# Reading a nanobody's interface with a Limosilactobacillus glycosyltransferase

Target, a glycosyltransferase sequence from Limosilactobacillus: MKNKSYPPFSVLMSVYKNEKAQYLDASLKSIENQSIIPNEIVLVEDGPLTKDLYRVIDTHKNRFSENFKIVALNKNQGLGNALRIGTKYVSTNWIARMDTDDIAAPNRFELQLREIKKSTIGSYRRPSR

Starting binder, a 118-residue nanobody (VHH): QVQLVESGGGLVQAGGSLRLSCAASGSTSRILRMGWYRQAPGKERELVAAIIWKGDDTYYADSVKGRFTISRDNAKNTVYLQMNSLKPEDTAVYYCAANLVGNNNPYWGQGTQVTVSS

The predicted pose of the binder on its target:
């Protein structure tokens, strides 16, 4: 079999205290079980979280080790600002954004990466100001 | 870097069983996930089952749930795919794959043919 090779990519997510831990857990599991998994997950903690959310985050951090980056904000800044801050911690040229209550179809990232290979343009980190 | 060696494929009648094995060697301490993919002639490769190396989380494609079981032997750095109640639709080359920390592309085995006759 000729194995397809895809460029490195990151998943960017933001979670705040009102998210349900079971939704975050299912969302992260759907990323981990993709046909092509990301080089990194950047998860922004948009202010202090619940104990159950921290427990889920710790579980997935332990599983994915250095592939899982946590960016903890001292206060809730809202989704747009949290993701903007999180973009600064992405180390790849390609970003897949995913909500913490989304379940990704098993080949979602592979299909998205195929579209990138057809194009010379993709998502980039925000320029610094 | 890892090397993956698959075994256990073959020809079996519908309703039968096979057990695939995949032994990993090399940089095995960095394994994040191991899994089985399959590719039938003229079809795209699909993820069939996977197991996260830390913990007991497993994944199964809908088409194999309840019939296939993935398991591992950490001492041997080996994963298994027990395939029961096989159907002709399960006919494919089965590939073992390993994802390592820091890499989005798996390391692949050579593949083993599974053929299920009606």
């Amino acid at each position: 079999m000729k194995n397809k090779s895809y460029p490195p990519f990151s998943v960017l997510m933001s979670v705040y205290k009102n998210e349900k831990a079971q939704y975050l857990d299912a969302s992260l599991k759907s990323i981990e079980n993709q046909s092509i998994i990301p080089n990194e997950i950047v998860l922004v903690e948009d202010g202090p979280l619940t104990k159950d959310l921290y427990r889920v985050i710790d579980t997935h951090k332990n599983r994915f080790s250095e592939n899982f980056k946590i960016v903890a904000l001292n206060k809730n800044q809202g989704l747009g600002n949290a993701l903007r801050i999180g973009t600064k911690y992405v180390s790849t040229n390609w970003i897949a954004r995913m909500d913490t209550d989304d379940i990704a179809a098993p080949n979602r990232f592979e299909l998205q990466l195929r579209e990138i290979k057809k194009s010379t343009i993709g998502s980039y980190r925000r320029p610094s100001r | 870097q890892v090397q993956l060696v698959e075994s256990g494929g073959g020809l079996v009648q519908a309703g039968g069983s096979l057990r695939l094995s995949c032994a990993a060697s090399g940089s095995t301490s960095r394994i994040l996930r191991m899994g089985w993919y399959r590719q039938a002639p003229g079809k795209e490769r699909e993820l069939v089952a996977a197991i996260i190396w830390k913990g007991d989380d497993t994944y199964y494609a809908d088409s194999v749930k309840g019939r296939f079981t993935i398991s591992r032997d950490n001492a041997k750095n080996t994963v298994y795919l027990q395939m029961n109640s096989l159907k002709p639709e399960d006919t494919a080359v089965y590939y073992c794959a390993a994802n390592l920390v820091g890499n989005n592309n798996p390391y692949w085995g050579q593949g083993t043919q599974v053929t299920v006759s009606s």

The site includes the target's N-terminal stretch through F9, helical residues K29, E32 and N33, the loop from Q34 to N39, the region from R63 to N67, and P106 and R114. Numbering is sequential along each chain, not by an antibody scheme.

All structures and outcomes here are computed predictions, and none comes from an experiment. Each variant carries substitutions in the binder and is compared with the parent, the best design up to that point.

## 1. N104Q

Q: Rate N104Q for predicted binding: helps, hurts, or neutral?

A: Hurts. In CDR3, N104 hydrogen-bonds to the backbone of target P7 and rests against F9 and N39. The longer glutamine adds a backbone bond to target F9 and reaches P8 and I36, but leaves N39. The added contacts do not explain the decline, though losing N39 may matter.

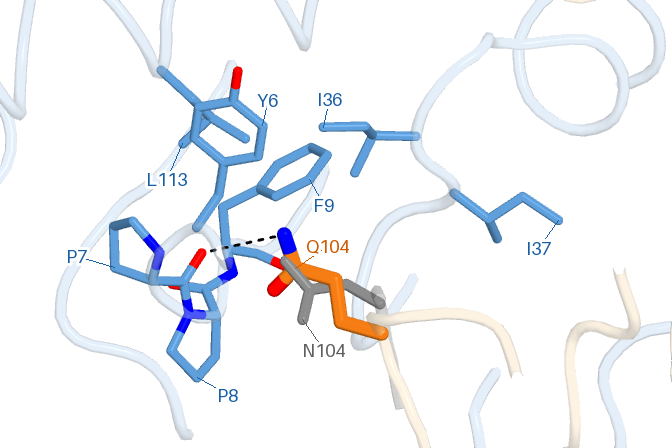
N104Q near target P7, F9 and I36, with the old side chain gray, the new one orange and target residues blue. These views use one predicted model apiece and draw its polar contacts as dashes; a bond that most other predictions lack is treated as absent in the text.

## 2. N104R

Q: For predicted binding, is N104R an upgrade or a downgrade?

A: A large downgrade. The variant cannot be placed reliably on the target, so its contacts are unknown. Arginine may be too long and charged for asparagine's place among target P7, F9 and N39.

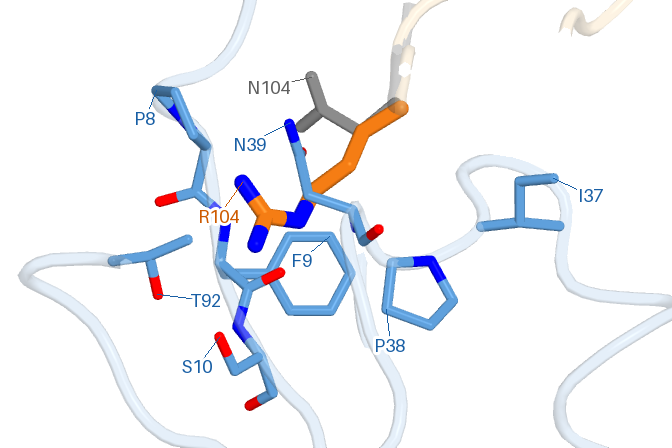
N104R laid onto the parent's pose, near target F9, I37 and N39.

## 3. D57N

Q: Would D57N be a predicted gain or loss for binding?

A: A gain. In CDR2, D57 forms salt bridges with target K29 and R63 but sits close to the negative E32. Neutral asparagine gives up the bridges, lies against target K29 and hydrogen-bonds to E32 and N33. Binder Y59 also reaches target P106. Relieving the repulsion plausibly outweighs the lost bridges. This variant becomes the parent.

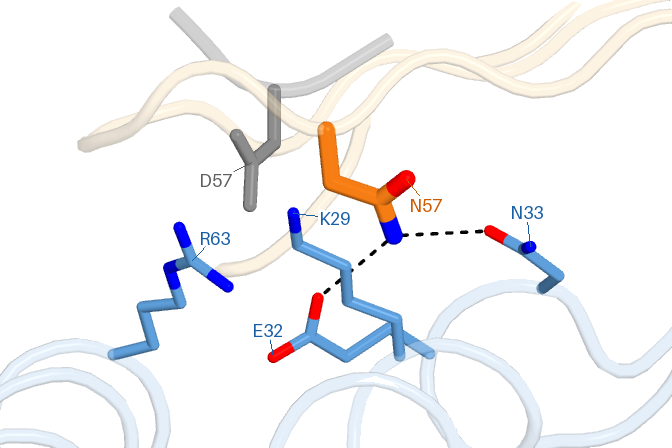
D57N among target K29, E32, N33 and R63.

## 4. Y59L

Q: Plainly, is Y59L predicted to help or harm binding?

A: It harms, badly. The CDR2 tyrosine lies against target N33 and P106, while leucine reaches only N33. Binder L47 also loses target S35, and binder N104 loses target P38. A branched side chain may be a poor replacement for a broad, flat ring here.

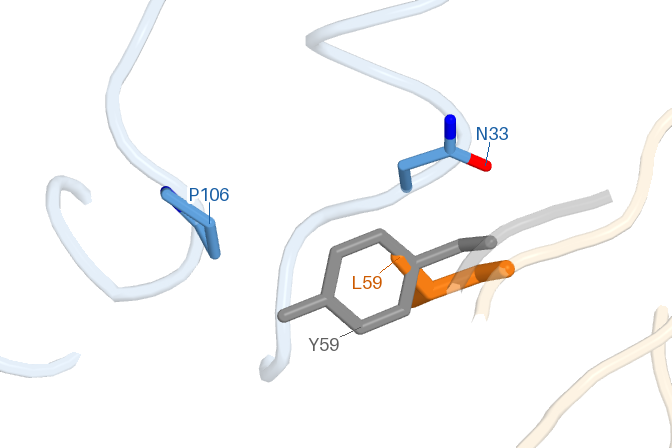
Y59L beside target N33 and P106.

## 5. R30P

Q: Rate the predicted effect of R30P: helps, hurts, or neutral?

A: Hurts. R30 in CDR1 forms a salt bridge with target E66, whereas proline makes no lasting contact. Binder N57 loses its contact with target K29, and gains at target S35 and Y6 do not compensate. The cost could come from the missing charge or from proline's constraint on the loop.

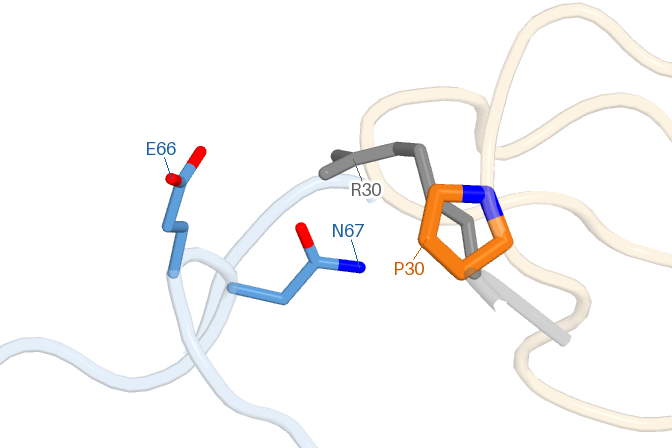
R30P near target E66 and N67.

## 6. N57Q

Q: Is N57Q an upgrade or a downgrade in predicted binding?

A: Neither; a sideways move. Glutamine stays against target K29 but trades hydrogen bonds with E32 and N33 for one with R63. Binder I52 loses target E32, and binder Y59 loses target P106. Either neutral amide seems acceptable, and the parent keeps N57.

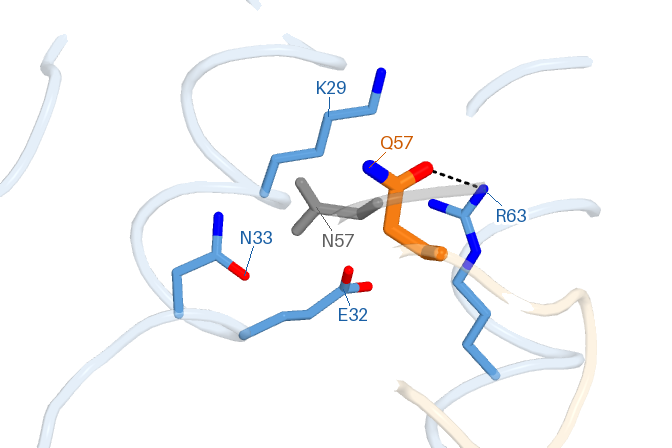
N57Q among target K29, E32, N33 and R63.

## 7. Y59R

Q: Should Y59R be expected to bring a gain or a loss in binding?

A: A large loss. Arginine keeps tyrosine's contacts with target N33 and P106, hydrogen-bonds to both backbones and touches S35, so its own contacts do not explain the result. As with leucine, the binder's L47 and N104 lose target S35 and P38. The ring may help seat the wider interface.

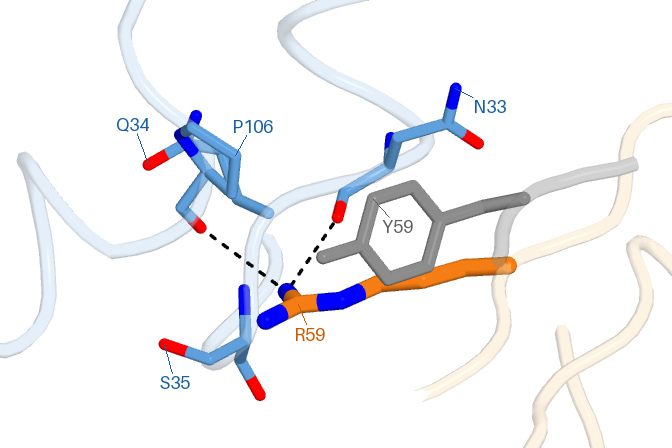
Y59R near target N33, S35 and P106.

## 8. N57A

Q: Does N57A help or harm predicted binding?

A: Neither, really. Alanine gives up target K29 and the bonds to E32 and N33, touching only R63. Binder Y37 gains contact with target S35, while binder Y59 loses target P106. Since alanine does about as well as either amide, D57N probably helped mainly by removing a negative charge. N57 stays.

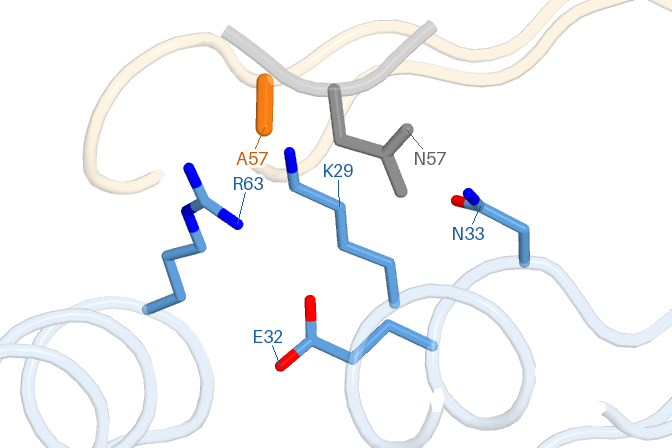
N57A among target K29, E32, N33 and R63.

## 9. N57L, Y59D and N99D

Q: Rate N57L, Y59D and N99D together for predicted binding: helps, hurts, or neutral?

A: Hurts, severely. No dependable pose emerges. In the parent, the two CDR2 residues engage target K29, E32, N33 and P106, and CDR3's N99 rests on target I37. Losing the ring at 59 fits the earlier declines, but no single substitution can be blamed.

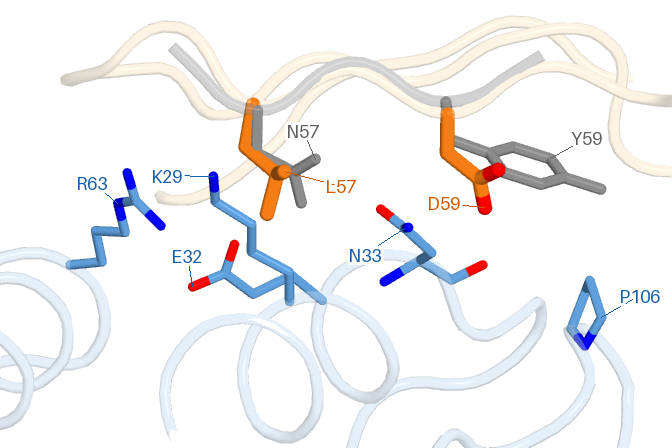
N57L and Y59D laid onto the parent's pose, near target K29, E32, N33 and P106.

## 10. Y59F

Q: Is Y59F predicted to upgrade or downgrade binding?

A: Neither. Phenylalanine lies against target N33 and P106 just as tyrosine does. Set beside leucine and arginine, it suggests that the aromatic ring matters and the hydroxyl is dispensable. The parent keeps Y59.

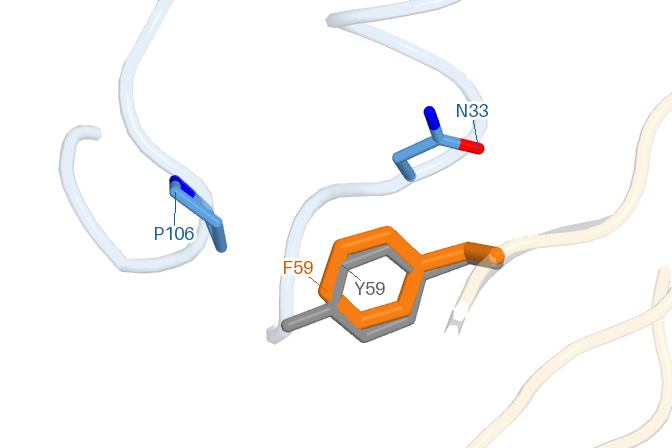
Y59F beside target N33 and P106.

## 11. L32F

Q: Would L32F be a gain or a loss for modelled binding?

A: A gain. In CDR1, leucine touches target I37, R63 and F64. Phenylalanine keeps these and extends to target E32, while binder N104 exchanges its contact with target P38 for a bond to Y6's backbone. The larger ring probably fills this partly hydrophobic patch better. This variant becomes the parent.

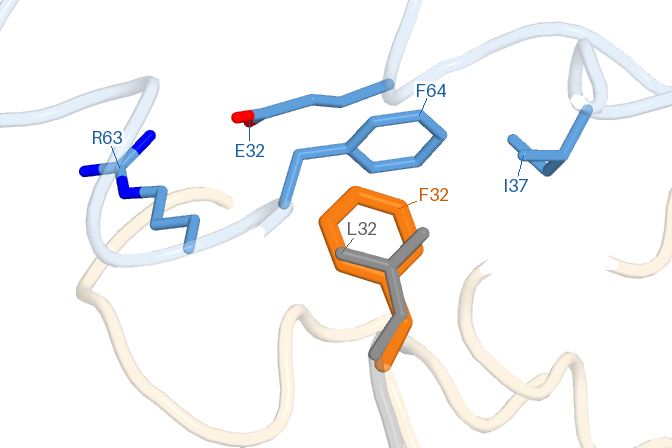
L32F among target E32, I37, R63 and F64.

## 12. R30K, V101P and N104Q

Q: Plainly, do R30K, V101P and N104Q together help or harm predicted binding?

A: They help. K30 gives up the salt bridge to target E66. In CDR3, P101 meets target F64 where valine touched N67. Q104 keeps the bond to target P7's backbone, loses Y6 and F9, touches I36 and hydrogen-bonds to N39. Binder R45 gains target K2 and the like-charged K4, while binder N105 loses target S5 and Y6.

Proline may stiffen the loop against F64, but the credit cannot be divided. N104Q hurt alone in an earlier parent, so it either depends on context or is offset here. All three are carried forward.

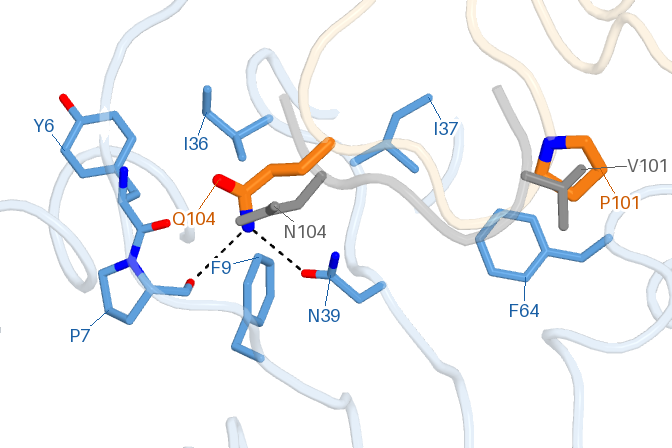
N104Q and V101P near target P7, I36, N39 and F64.

## 13. F32Y, I52R and N105D

Q: Rate the predicted effect of F32Y, I52R and N105D: helps, hurts, or neutral?

A: Hurts. Y32 keeps phenylalanine's contacts, and CDR3's D105 still touches target N3. In CDR2, I52 lies against target E32 and R63; arginine forms a salt bridge with E32 but brings positive charge near K29 and R63. Binder R33 and R45 lose target I37 and K4, respectively. Repulsion is a plausible cause, though not an isolated one.

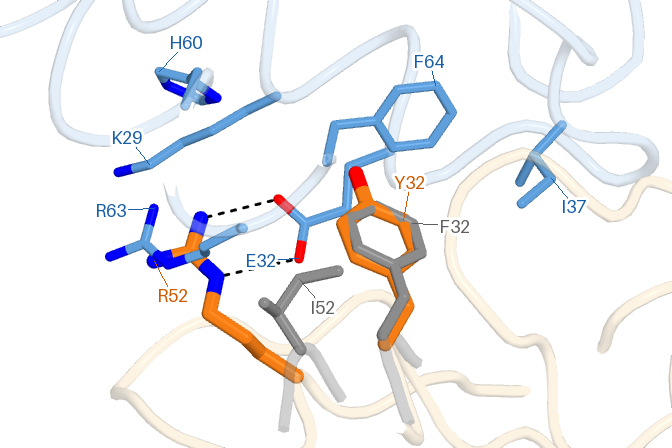
F32Y and I52R near target K29, E32, I37, R63 and F64.

## 14. P101Y, Q104S and N105D

Q: For predicted binding, is combining P101Y, Q104S and N105D an upgrade or a downgrade?

A: A large downgrade. Y101 keeps target F64 and adds S65, N67 and a bond to R63's backbone. D105 swaps target N3 for a bond to S5. The short S104 only grazes the target, losing the bonds to P7 and N39. Binder F32 loses target E32, and binder R45 its bond to target K2. Lost anchoring at 104 and lost rigidity at 101 are both possible causes.

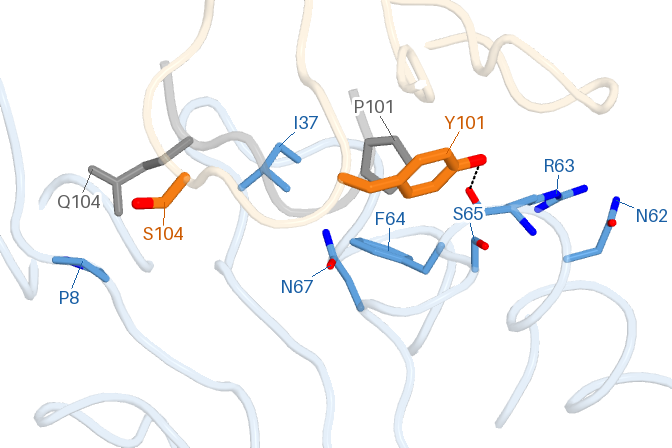
P101Y and Q104S near target P8, I37, R63, F64 and N67.

## 15. G102D

Q: Would G102D be a predicted gain or loss for binding?

A: A loss. Both residues hydrogen-bond through the CDR3 backbone to target N39, so the contacts offer no explanation. Glycine may permit a loop shape that is harder to adopt with a side chain.

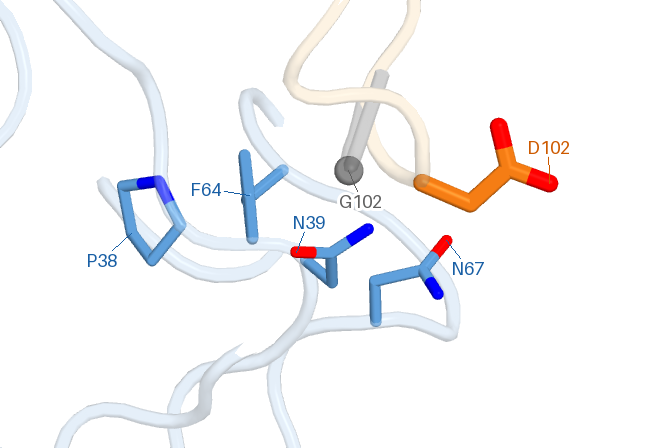
G102D near target P38, N39 and N67.

## 16. F32L, T58P and G102S

Q: Are F32L, T58P and G102S together expected to help or harm binding?

A: They harm, badly. Of phenylalanine's partners, L32 keeps only target F64. In CDR2, P58 loses threonine's faint contact with target N33, and S102 loses the backbone bond to target N39. Binder P101 gains target E66, but binder I52 loses target E32, and binder D56 its salt bridge with target K29. Variants 11 and 15 make positions 32 and 102 suspects, without settling their shares.

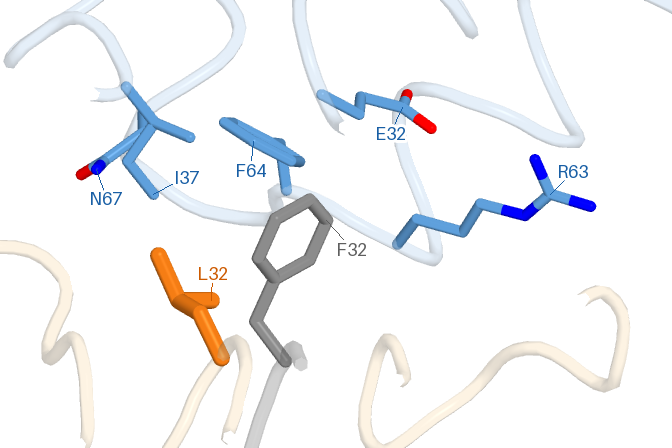
F32L among target E32, I37, R63 and F64.

## What this target wants from a binder

The best design is variant 12, which carries R30K, L32F, D57N, V101P and N104Q. It is predicted to bind far better than the start, with a confidently modelled interface.

Final sequence: QVQLVESGGGLVQAGGSLRLSCAASGSTSKIFRMGWYRQAPGKERELVAAIIWKGDNTYYADSVKGRFTISRDNAKNTVYLQMNSLKPEDTAVYYCAANLPGNQNPYWGQGTQVTVSS

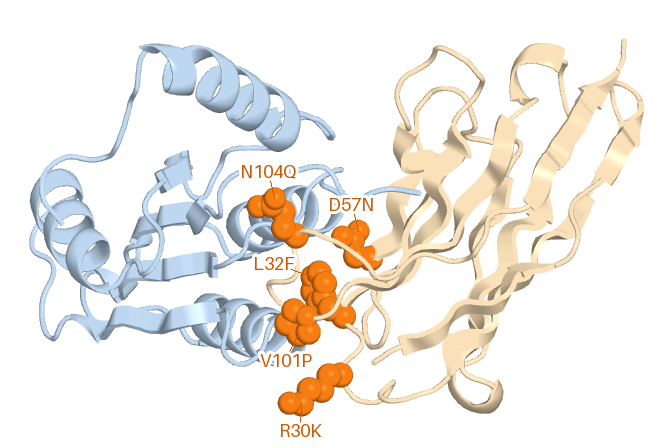
The final complex, with the target pale blue, the binder pale orange and side chains that differ from the start as orange spheres.

The predictions favor aromatic rings at two binder positions: phenylalanine at 32, against target I37 and F64, and tyrosine or phenylalanine at 59, against target N33 and P106. At 57, near target E32, they favor an uncharged residue, with asparagine, glutamine and alanine about equal. In CDR3, they favor glycine at 102 and an amide at 104 that reaches target P7 and N39. P101 and K30 are supported only as part of a combination.

Unchanged binder residues complete the modelled interface. R33 and Y37 bond to the target backbone at E32, Q34 and S35, D56 pairs with target K29 and R63, and framework residues E44, R45, Y95 and W108 meet the target's N-terminus.

The predictions argue against proline at 30, aspartate at 57 or 102, leucine or arginine at 59, and arginine at 104. On this surface, an extra hydrogen bond or salt bridge appears to count for less than a side chain's shape and the charges around it.